The target was FAD synthase from the Patescibacteria group.

Target sequence: MKKRVVAFGVFDLIHPGHAAFLKRARALGDELVVVVARDARVTREKGNAPLFRERERLALVAAMRWVDKAVLGEAAGRWTLLARLKPAVVALGYDQTVATPAIVRQIAKLKNRPRIVPLPRVGPRHHASSQFKARLYDRPQTHP

Starting nanobody, numbered sequentially rather than by an antibody scheme: EVQLVESGGGLVQAGGSLRLSCVASGINLSNEFYAWYRQPPGNERDWVATIFDDETHYADSVKGRFTVSRDNAKNTLYLQMNSLEPEDTATYYCWDFEHQIWGQGTLVTVSS

Here is the predicted structure of the unmutated complex.
Amino acid sequence: MKKRVVAFGVFDLIHPGHAAFLKRARALGDELVVVVARDARVTREKGNAPLFRERERLALVAAMRWVDKAVLGEAAGRWTLLARLKPAVVALGYDQTVATPAIVRQIAKLKNRPRIVPLPRVGPRHHASSQFKARLYDRPQTHP
Amino acid sequence: EVQLVESGGGLVQAGGSLRLSCVASGINLSNEFYAWYRQPPGNERDWVATIFDDETHYADSVKGRFTVSRDNAKNTLYLQMNSLEPEDTATYYCWDFEHQIWGQGTLVTVSS
Repeated sequence: MKKRVVAFGVFDLIHPGHAAFLKRARALGDELVVVVARDARVTREKGNAPLFRERERLALVAAMRWVDKAVLGEAAGRWTLLARLKPAVVALGYDQTVATPAIVRQIAKLKNRPRIVPLPRVGPRHHASSQFKARLYDRPQTHP
Repeated sequence: EVQLVESGGGLVQAGGSLRLSCVASGINLSNEFYAWYRQPPGNERDWVATIFDDETHYADSVKGRFTVSRDNAKNTLYLQMNSLEPEDTATYYCWDFEHQIWGQGTLVTVSS
């Protein structure tokens, strides 16, 4: 009955871009559950440990206005959590690119596949008239 | 330089059809995520459709009417829009998730 949205991320050093992403993800459904990446996975995938430990990042995400529930991701090598969460929608953020192939493979195994919505970066650049932000967050091809 | 260029927009009567194209340059299209978004006048960009590999997903408002596809030989994504309604009036954008790149947009106007 509730349309559950699931989003994934590291969420280290939470900033306005994270807040905008979570707001957009929440708008795709009735409930937003955020899966926060474990420290070990981040280190393996990105080469560096996060600044904040996973329980700290979890607590910060759980405190965000648009987040209904925050949970830690699974230990390396296991991907059963997505099946248990039963999402109607999976929202992919710009900072999920490293984990995206693994997420896609797990979605393919679900009996009731969620819709997959890749969300664009929506940060302060959007507010300041988007033409200026191209070199930092926007498309590099507008005028080479 | 990676670029996406949309085309195929225009004025069409309700009930009509249009096919939008999104030509990629600077890269070959891949099995990565691509999406179509639309921005109705005075509103924010809304998600319309996703394609990755052979899998497609659609917003409820367009499901059954719109079809997204990919032609690797032409390095082009398509959005086939059938049974158009005035509420479909918007600027349509192609979106490359991996490279975080938008096209310039193509305007679709659906008259009653």

Nothing was measured in the laboratory; all structures and effects on binding are computed predictions.

## Design 1: position 100

The first change was lysine in place of Gln100, a residue in the binder's CDR3 loop that rested against the target's Tyr94. With this modification, predicted affinity fell sharply. The complex could not be modelled reliably, so repulsion from the target's nearby Arg121 was only a possible cause.

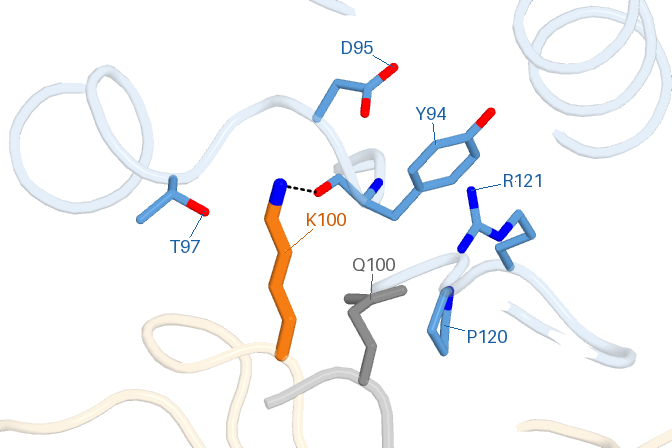
Lysine (orange) in place of Gln100 (gray), with target residues including Tyr94 and Arg121 in blue. Throughout, dashed lines are the polar contacts of just the one model drawn; the text goes by what most predictions agree on, which may be fewer bonds.

## Design 2: positions 57, 58 and 101

This design had tyrosine in place of His57, glutamine in place of Tyr58 and tyrosine in place of Ile101. In CDR2, His57 lay against the target's Arg115 and Ile116, and Tyr58 grazed that arginine; Ile101 had no lasting contact. Once the binder acquired all three, the complex was expected to be less stable. Its geometry was uncertain, and no single change could be blamed.

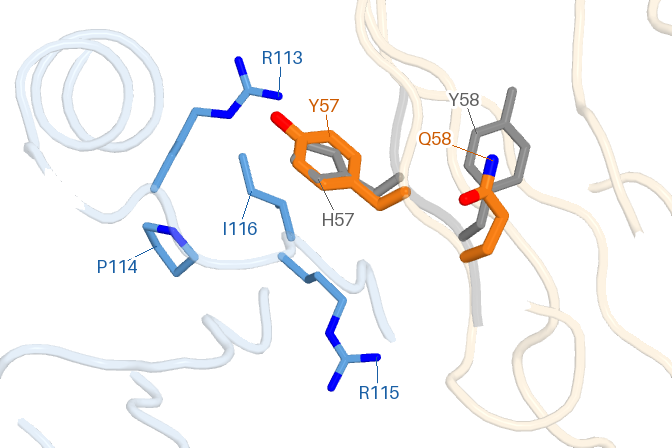
Tyrosine in place of His57 and glutamine in place of Tyr58, with target Arg115 and Ile116.

## Design 3: position 55

Isoleucine went in place of Glu55, which formed a salt bridge from CDR2 to the target's Arg113. What this produced was essentially unaltered predicted binding, and the change was not kept. The isoleucine only brushed target Ala108, and binder Phe97 lost contact with target Leu92. The salt bridge apparently contributed little, as is common for charge pairs exposed to water.

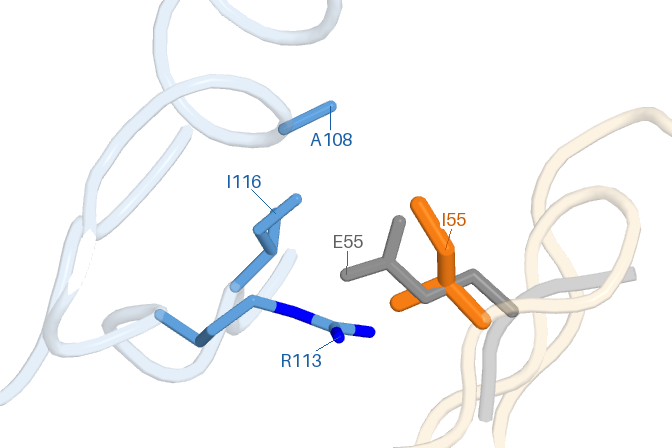
Isoleucine in place of Glu55, with target Ala108, Arg113 and Ile116.

## Design 4: position 57

Serine in place of His57 removed the ring lying against the target's Arg115 and Ile116. Placed in the parent, still the starting nanobody, it left modelled binding about where it was and was not retained. Serine touched Arg115 and hydrogen-bonded to the backbone of Ile116, while binder Phe52 and Glu55 gained contacts with target Pro101 and Val104, respectively. These gains may have offset the missing ring.

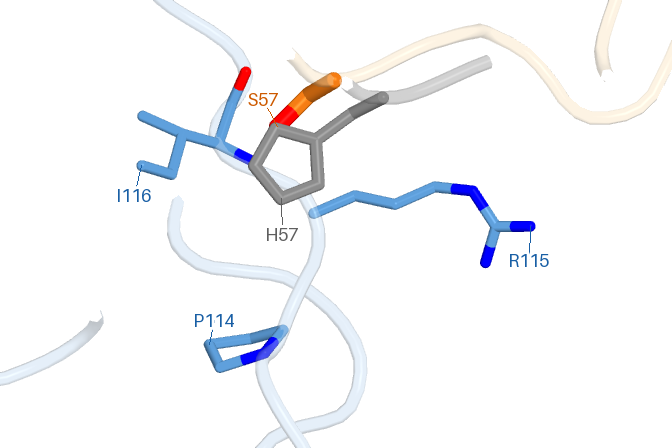
Serine in place of His57, with target Pro114, Arg115 and Ile116.

## Design 5: position 97

Next came serine in place of Phe97, whose ring reached from CDR3 to the target's Leu92, Gly93, Tyr94 and Pro118. Through this change, computed affinity dropped steeply. No dependable structure emerged, but a small polar side chain probably could not cover this largely nonpolar patch.

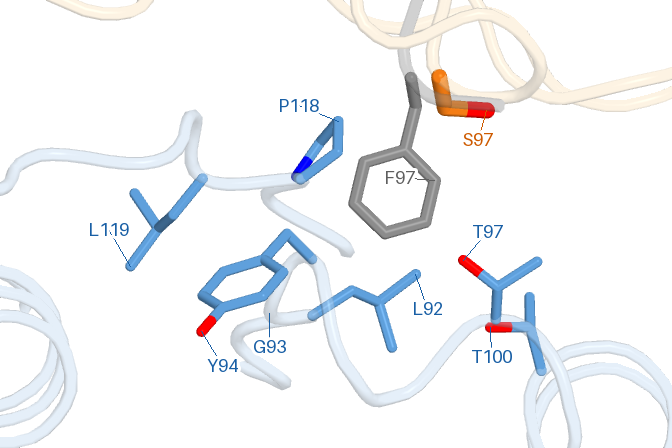
Serine in place of Phe97, overlaid on the parent's pose, with target Leu92, Gly93, Tyr94 and Pro118.

## Design 6: positions 33, 97 and 101

The binder received isoleucine in place of Phe33, alanine in place of Phe97 and valine in place of Ile101. Phe33, in CDR1, touched the target's Leu92, Thr100, Val104 and Ile116; Phe97 covered the neighbouring patch, and Ile101 had no steady partner. With these changes, the complex was predicted to be less stable. The new contacts were unclear. Losing the Phe97 ring was a plausible contributor, given Design 5.

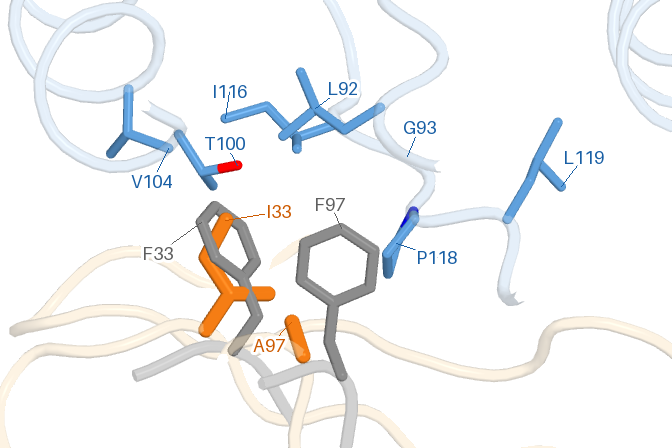
Isoleucine in place of Phe33 and alanine in place of Phe97, with target Leu92, Val104 and Pro118.

## Design 7: position 52

Leucine was tried in place of Phe52, a CDR2 residue set against the target's Val104 and Ile116. What it produced was weaker predicted binding. The binder could not be placed with confidence, but since leucine is also hydrophobic, the ring's breadth or shape may have mattered.

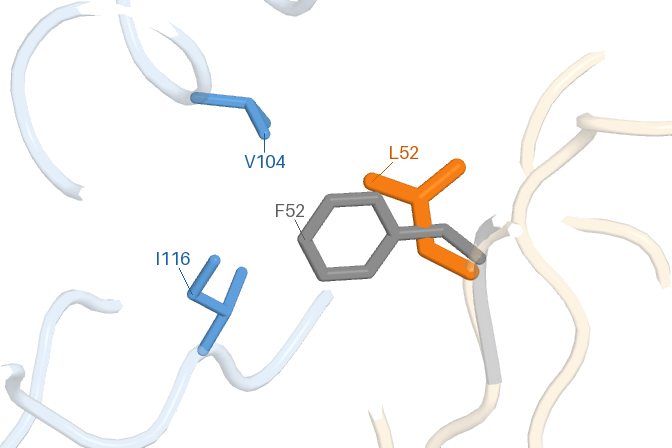
Leucine in place of Phe52, with target Val104 and Ile116.

## Design 8: positions 33, 98 and 100

This design combined leucine in place of Phe33, arginine in place of Glu98 and lysine in place of Gln100. Phe33 touched target Leu92, Thr100, Val104 and Ile116, Glu98 made no steady contact, and Gln100 met target Tyr94. Placed in the parent, the three shifted predicted binding favorably, and this design became the new parent.

Leu33 touched target Thr100 and Pro118, Arg98 reached target Thr97, and Lys100 stayed against target Tyr94. Binder Phe52 and Glu55 picked up target Pro101 and Val104, respectively, and His57 hydrogen-bonded to the backbone of target Pro114. Because the lysine alone had been strongly unfavorable, its effect apparently depended on its companions, whose contributions could not be separated.

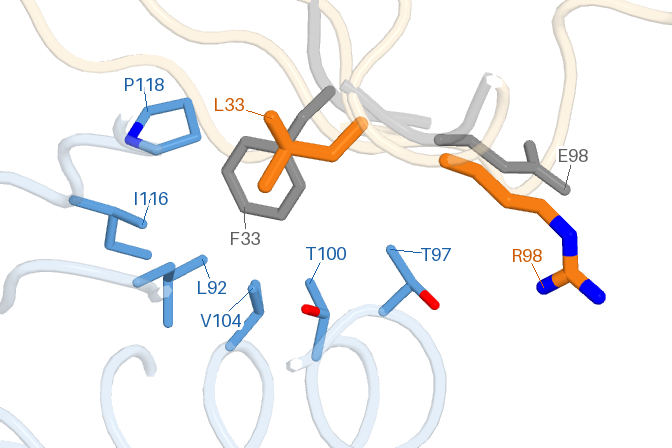
Leucine in place of Phe33 and arginine in place of Glu98, with target Thr97, Thr100 and Pro118.

## Design 9: position 55

Isoleucine again went in place of Glu55, which now touched the target's Val104 as well as pairing with its Arg113. With this modification, predicted affinity rose, and the design became the parent.

Ile55 only skimmed target Val104 and Ala108. Elsewhere, the backbone of binder Arg45 hydrogen-bonded to target Arg24, Phe52 reached target Arg105, and His57 moved its hydrogen bond from the backbone of target Pro114 to that of Ile116. The benefit may therefore have come from a resettling of the interface. Set beside Design 3, it showed that one change can fare differently in different parents.

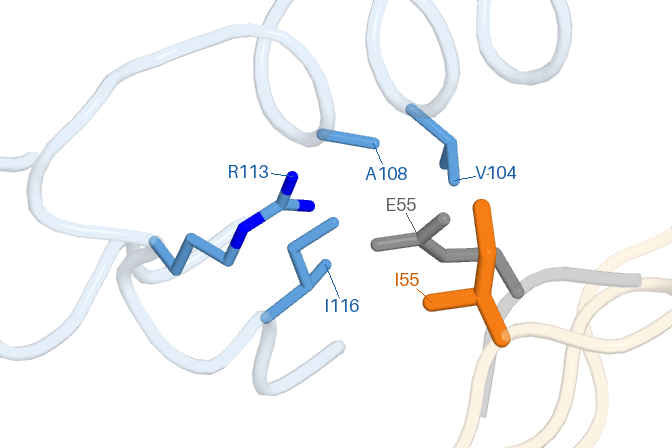
Isoleucine in place of Glu55, with target Val104, Ala108 and Arg113.

## Design 10: position 50

Tyrosine went in place of Thr50, a CDR2 residue that hydrogen-bonded to the backbone of the target's Ile116 and touched its Pro118. Once the binder carried it, the complex was expected to be far less stable. No trustworthy arrangement was found; the ring was probably too large for a position so near the target's backbone.

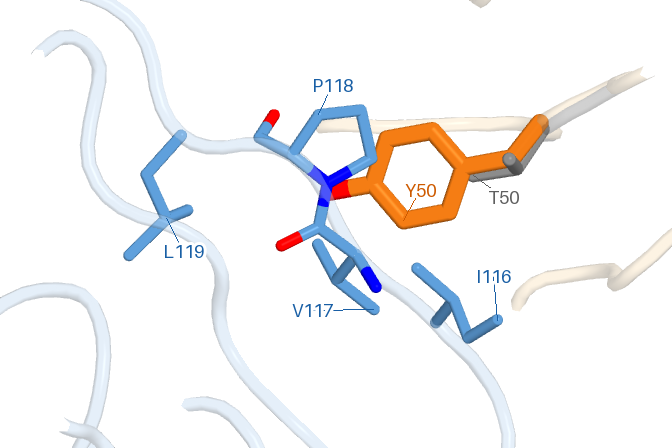
Tyrosine in place of Thr50, overlaid on the parent's pose, with target Ile116, Val117 and Pro118.

## Design 11: positions 31, 33 and 52

The changes were leucine in place of Asn31, valine in place of Leu33 and tyrosine in place of Phe52. Asn31, in CDR1, touched target Pro101 and hydrogen-bonded to target Arg105. Leu33 met the target's Thr100 and Pro118, and Phe52 its Pro101, Val104 and Arg105. What the trio produced was much weaker modelled binding.

Leu31 made no lasting contact, Val33 kept only Pro118, and Tyr52 only Val104. Although binder Thr50 gained packing against target Ile116, His57 lost its hydrogen bond, Phe97 left target Thr97, and Lys63 approached the similarly charged target Arg115. Reduced contact with the target's helix around Val104 was a likely cause, though no change was isolated.

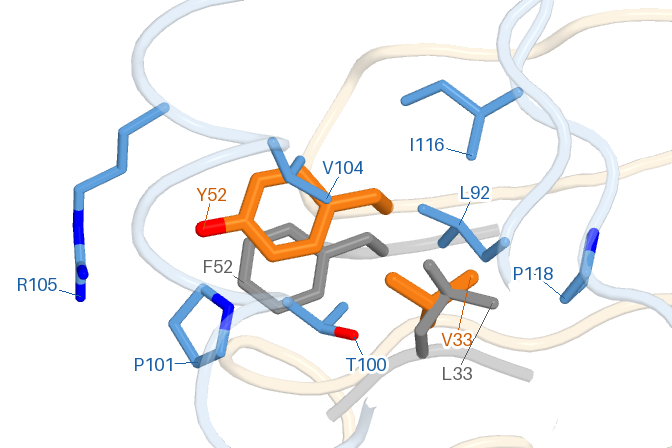
Valine in place of Leu33 and tyrosine in place of Phe52, with target Thr100, Pro101, Val104, Arg105 and Pro118.

## Design 12: position 33

Proline was put in place of Leu33, which spanned the target's Thr100 and Pro118. In the parent, it shifted predicted binding very unfavorably. The contacts could not be established, but proline has less reach and restricts the backbone, so it may have distorted CDR1.

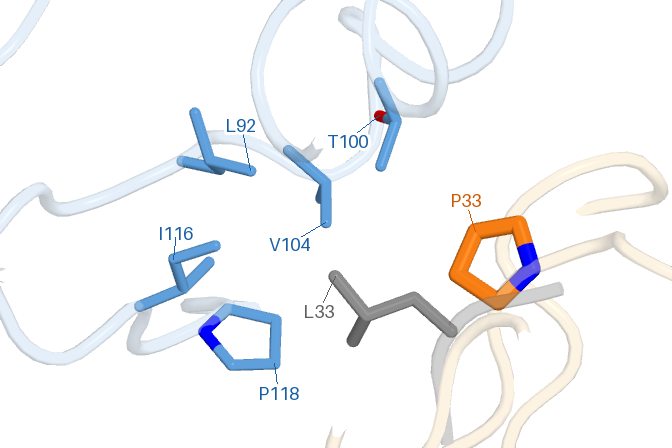
Proline in place of Leu33, with target Leu92, Thr100 and Pro118.

## Design 13: position 50

Glutamine in place of Thr50 exchanged the side chain that engaged the target's Ile116 backbone and Pro118. Through this change, computed affinity fell greatly. The binding geometry remained unresolved. Glutamine can form hydrogen bonds, but like tyrosine it was probably too long here.

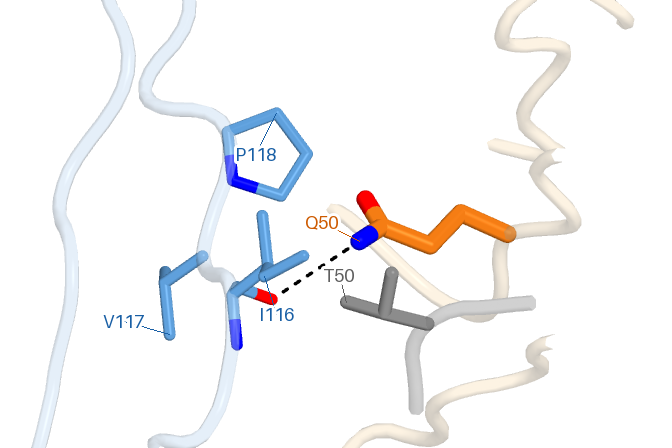
Glutamine in place of Thr50, with target Ile116, Val117 and Pro118.

## Design 14: position 95

Leucine went in place of Trp95, a CDR3 residue lying along the target's Pro118, Leu119 and Pro120. With it, the complex was predicted to be about as stable as before, and the parent was kept. Leucine still touched both prolines, which perhaps sufficed. Binder Arg98 and Lys100 gained target Val98 and Thr97, respectively, while Arg45 lost its bond to target Arg24 and Thr50 its contact with Pro118.

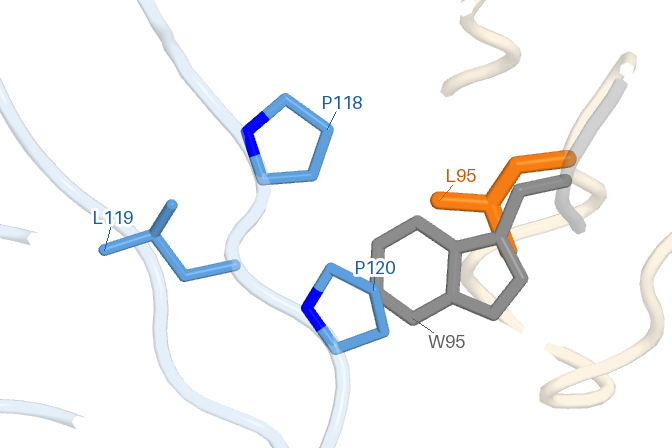
Leucine in place of Trp95, with target Pro118, Leu119 and Pro120.

## Design 15: position 33

Glutamine was tried in place of Leu33, the neighbour of target Thr100 and Pro118. What resulted was far weaker predicted binding. Without a reliable structure, one reasonable inference was that a polar amide suited these mostly nonpolar surroundings poorly.

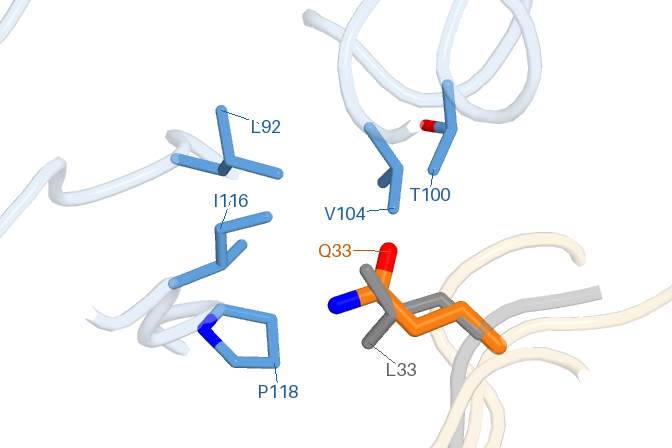
Glutamine in place of Leu33, overlaid on the parent's pose, with target Thr100, Ile116 and Pro118.

## Design 16: positions 50, 58 and 97

This design had aspartate in place of both Thr50 and Tyr58, and tyrosine in place of Phe97. Thr50 bonded to the target's Ile116 backbone, Tyr58 bonded through its own backbone to target Arg115, and Phe97 covered target Leu92, Gly93, Tyr94, Thr97, Thr100 and Pro118. Placed in the parent, the changes moved predicted binding sharply for the worse. No convincing complex emerged. Burying a charge at position 50 or a hydroxyl at 97 could have been costly, but neither was tested alone.

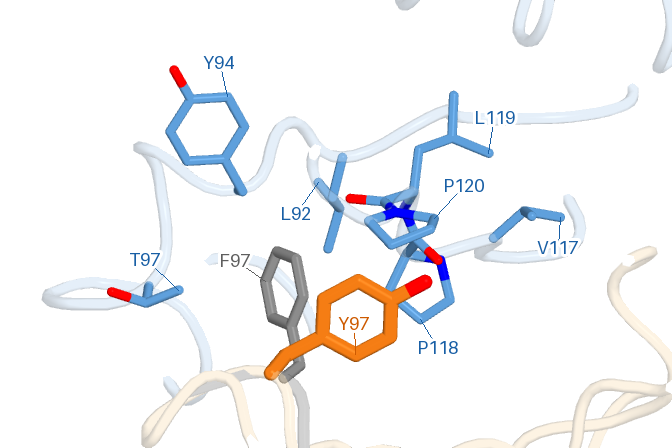
Tyrosine in place of Phe97, overlaid on the parent's pose, with target Leu92, Tyr94, Thr97 and Pro118.

## What the predictions favor

Design 9 was the best overall, with a confidently modelled interface and far better predicted binding than the start. It carried leucine in place of Phe33, isoleucine in place of Glu55, arginine in place of Glu98 and lysine in place of Gln100.

Final sequence: EVQLVESGGGLVQAGGSLRLSCVASGINLSNELYAWYRQPPGNERDWVATIFDDITHYADSVKGRFTVSRDNAKNTLYLQMNSLEPEDTATYYCWDFRHKIWGQGTLVTVSS

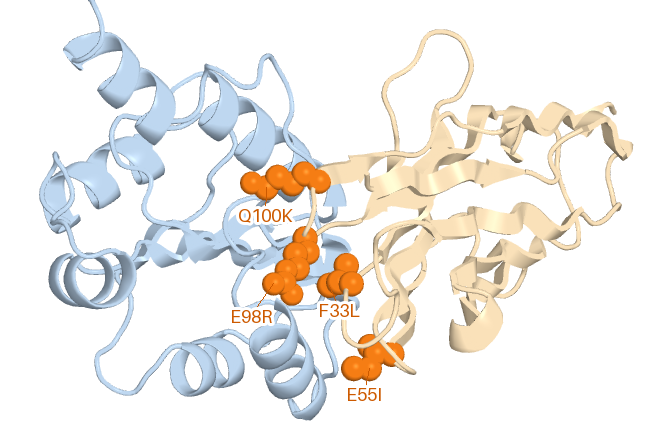
The final complex, with the target pale blue, the binder pale orange and side chains that differ from the start as orange spheres.

The predictions favor a binder that hydrogen-bonds along the target's Arg115–Pro118 strand and covers the nonpolar surface beside it. Binder Tyr37, Thr50 and His57 bonded to that strand's backbone, Trp47 covered target Val117, and Trp95 and Trp102 met target Pro120. Binder Asp53 paired with target Arg105, and Asp60 with target Lys3 and Arg115.

On the binder, they favor a small hydrogen-bonding threonine at 50, phenylalanines at 52 and 97, and leucine at 33 together with Arg98 and Lys100, a setting in which isoleucine at 55 helped. Serine at 57 and leucine at 95 were tolerated. They disfavor longer side chains at 50, proline or glutamine at 33, loss of the ring at 52 or 97, and lysine at 100 on its own.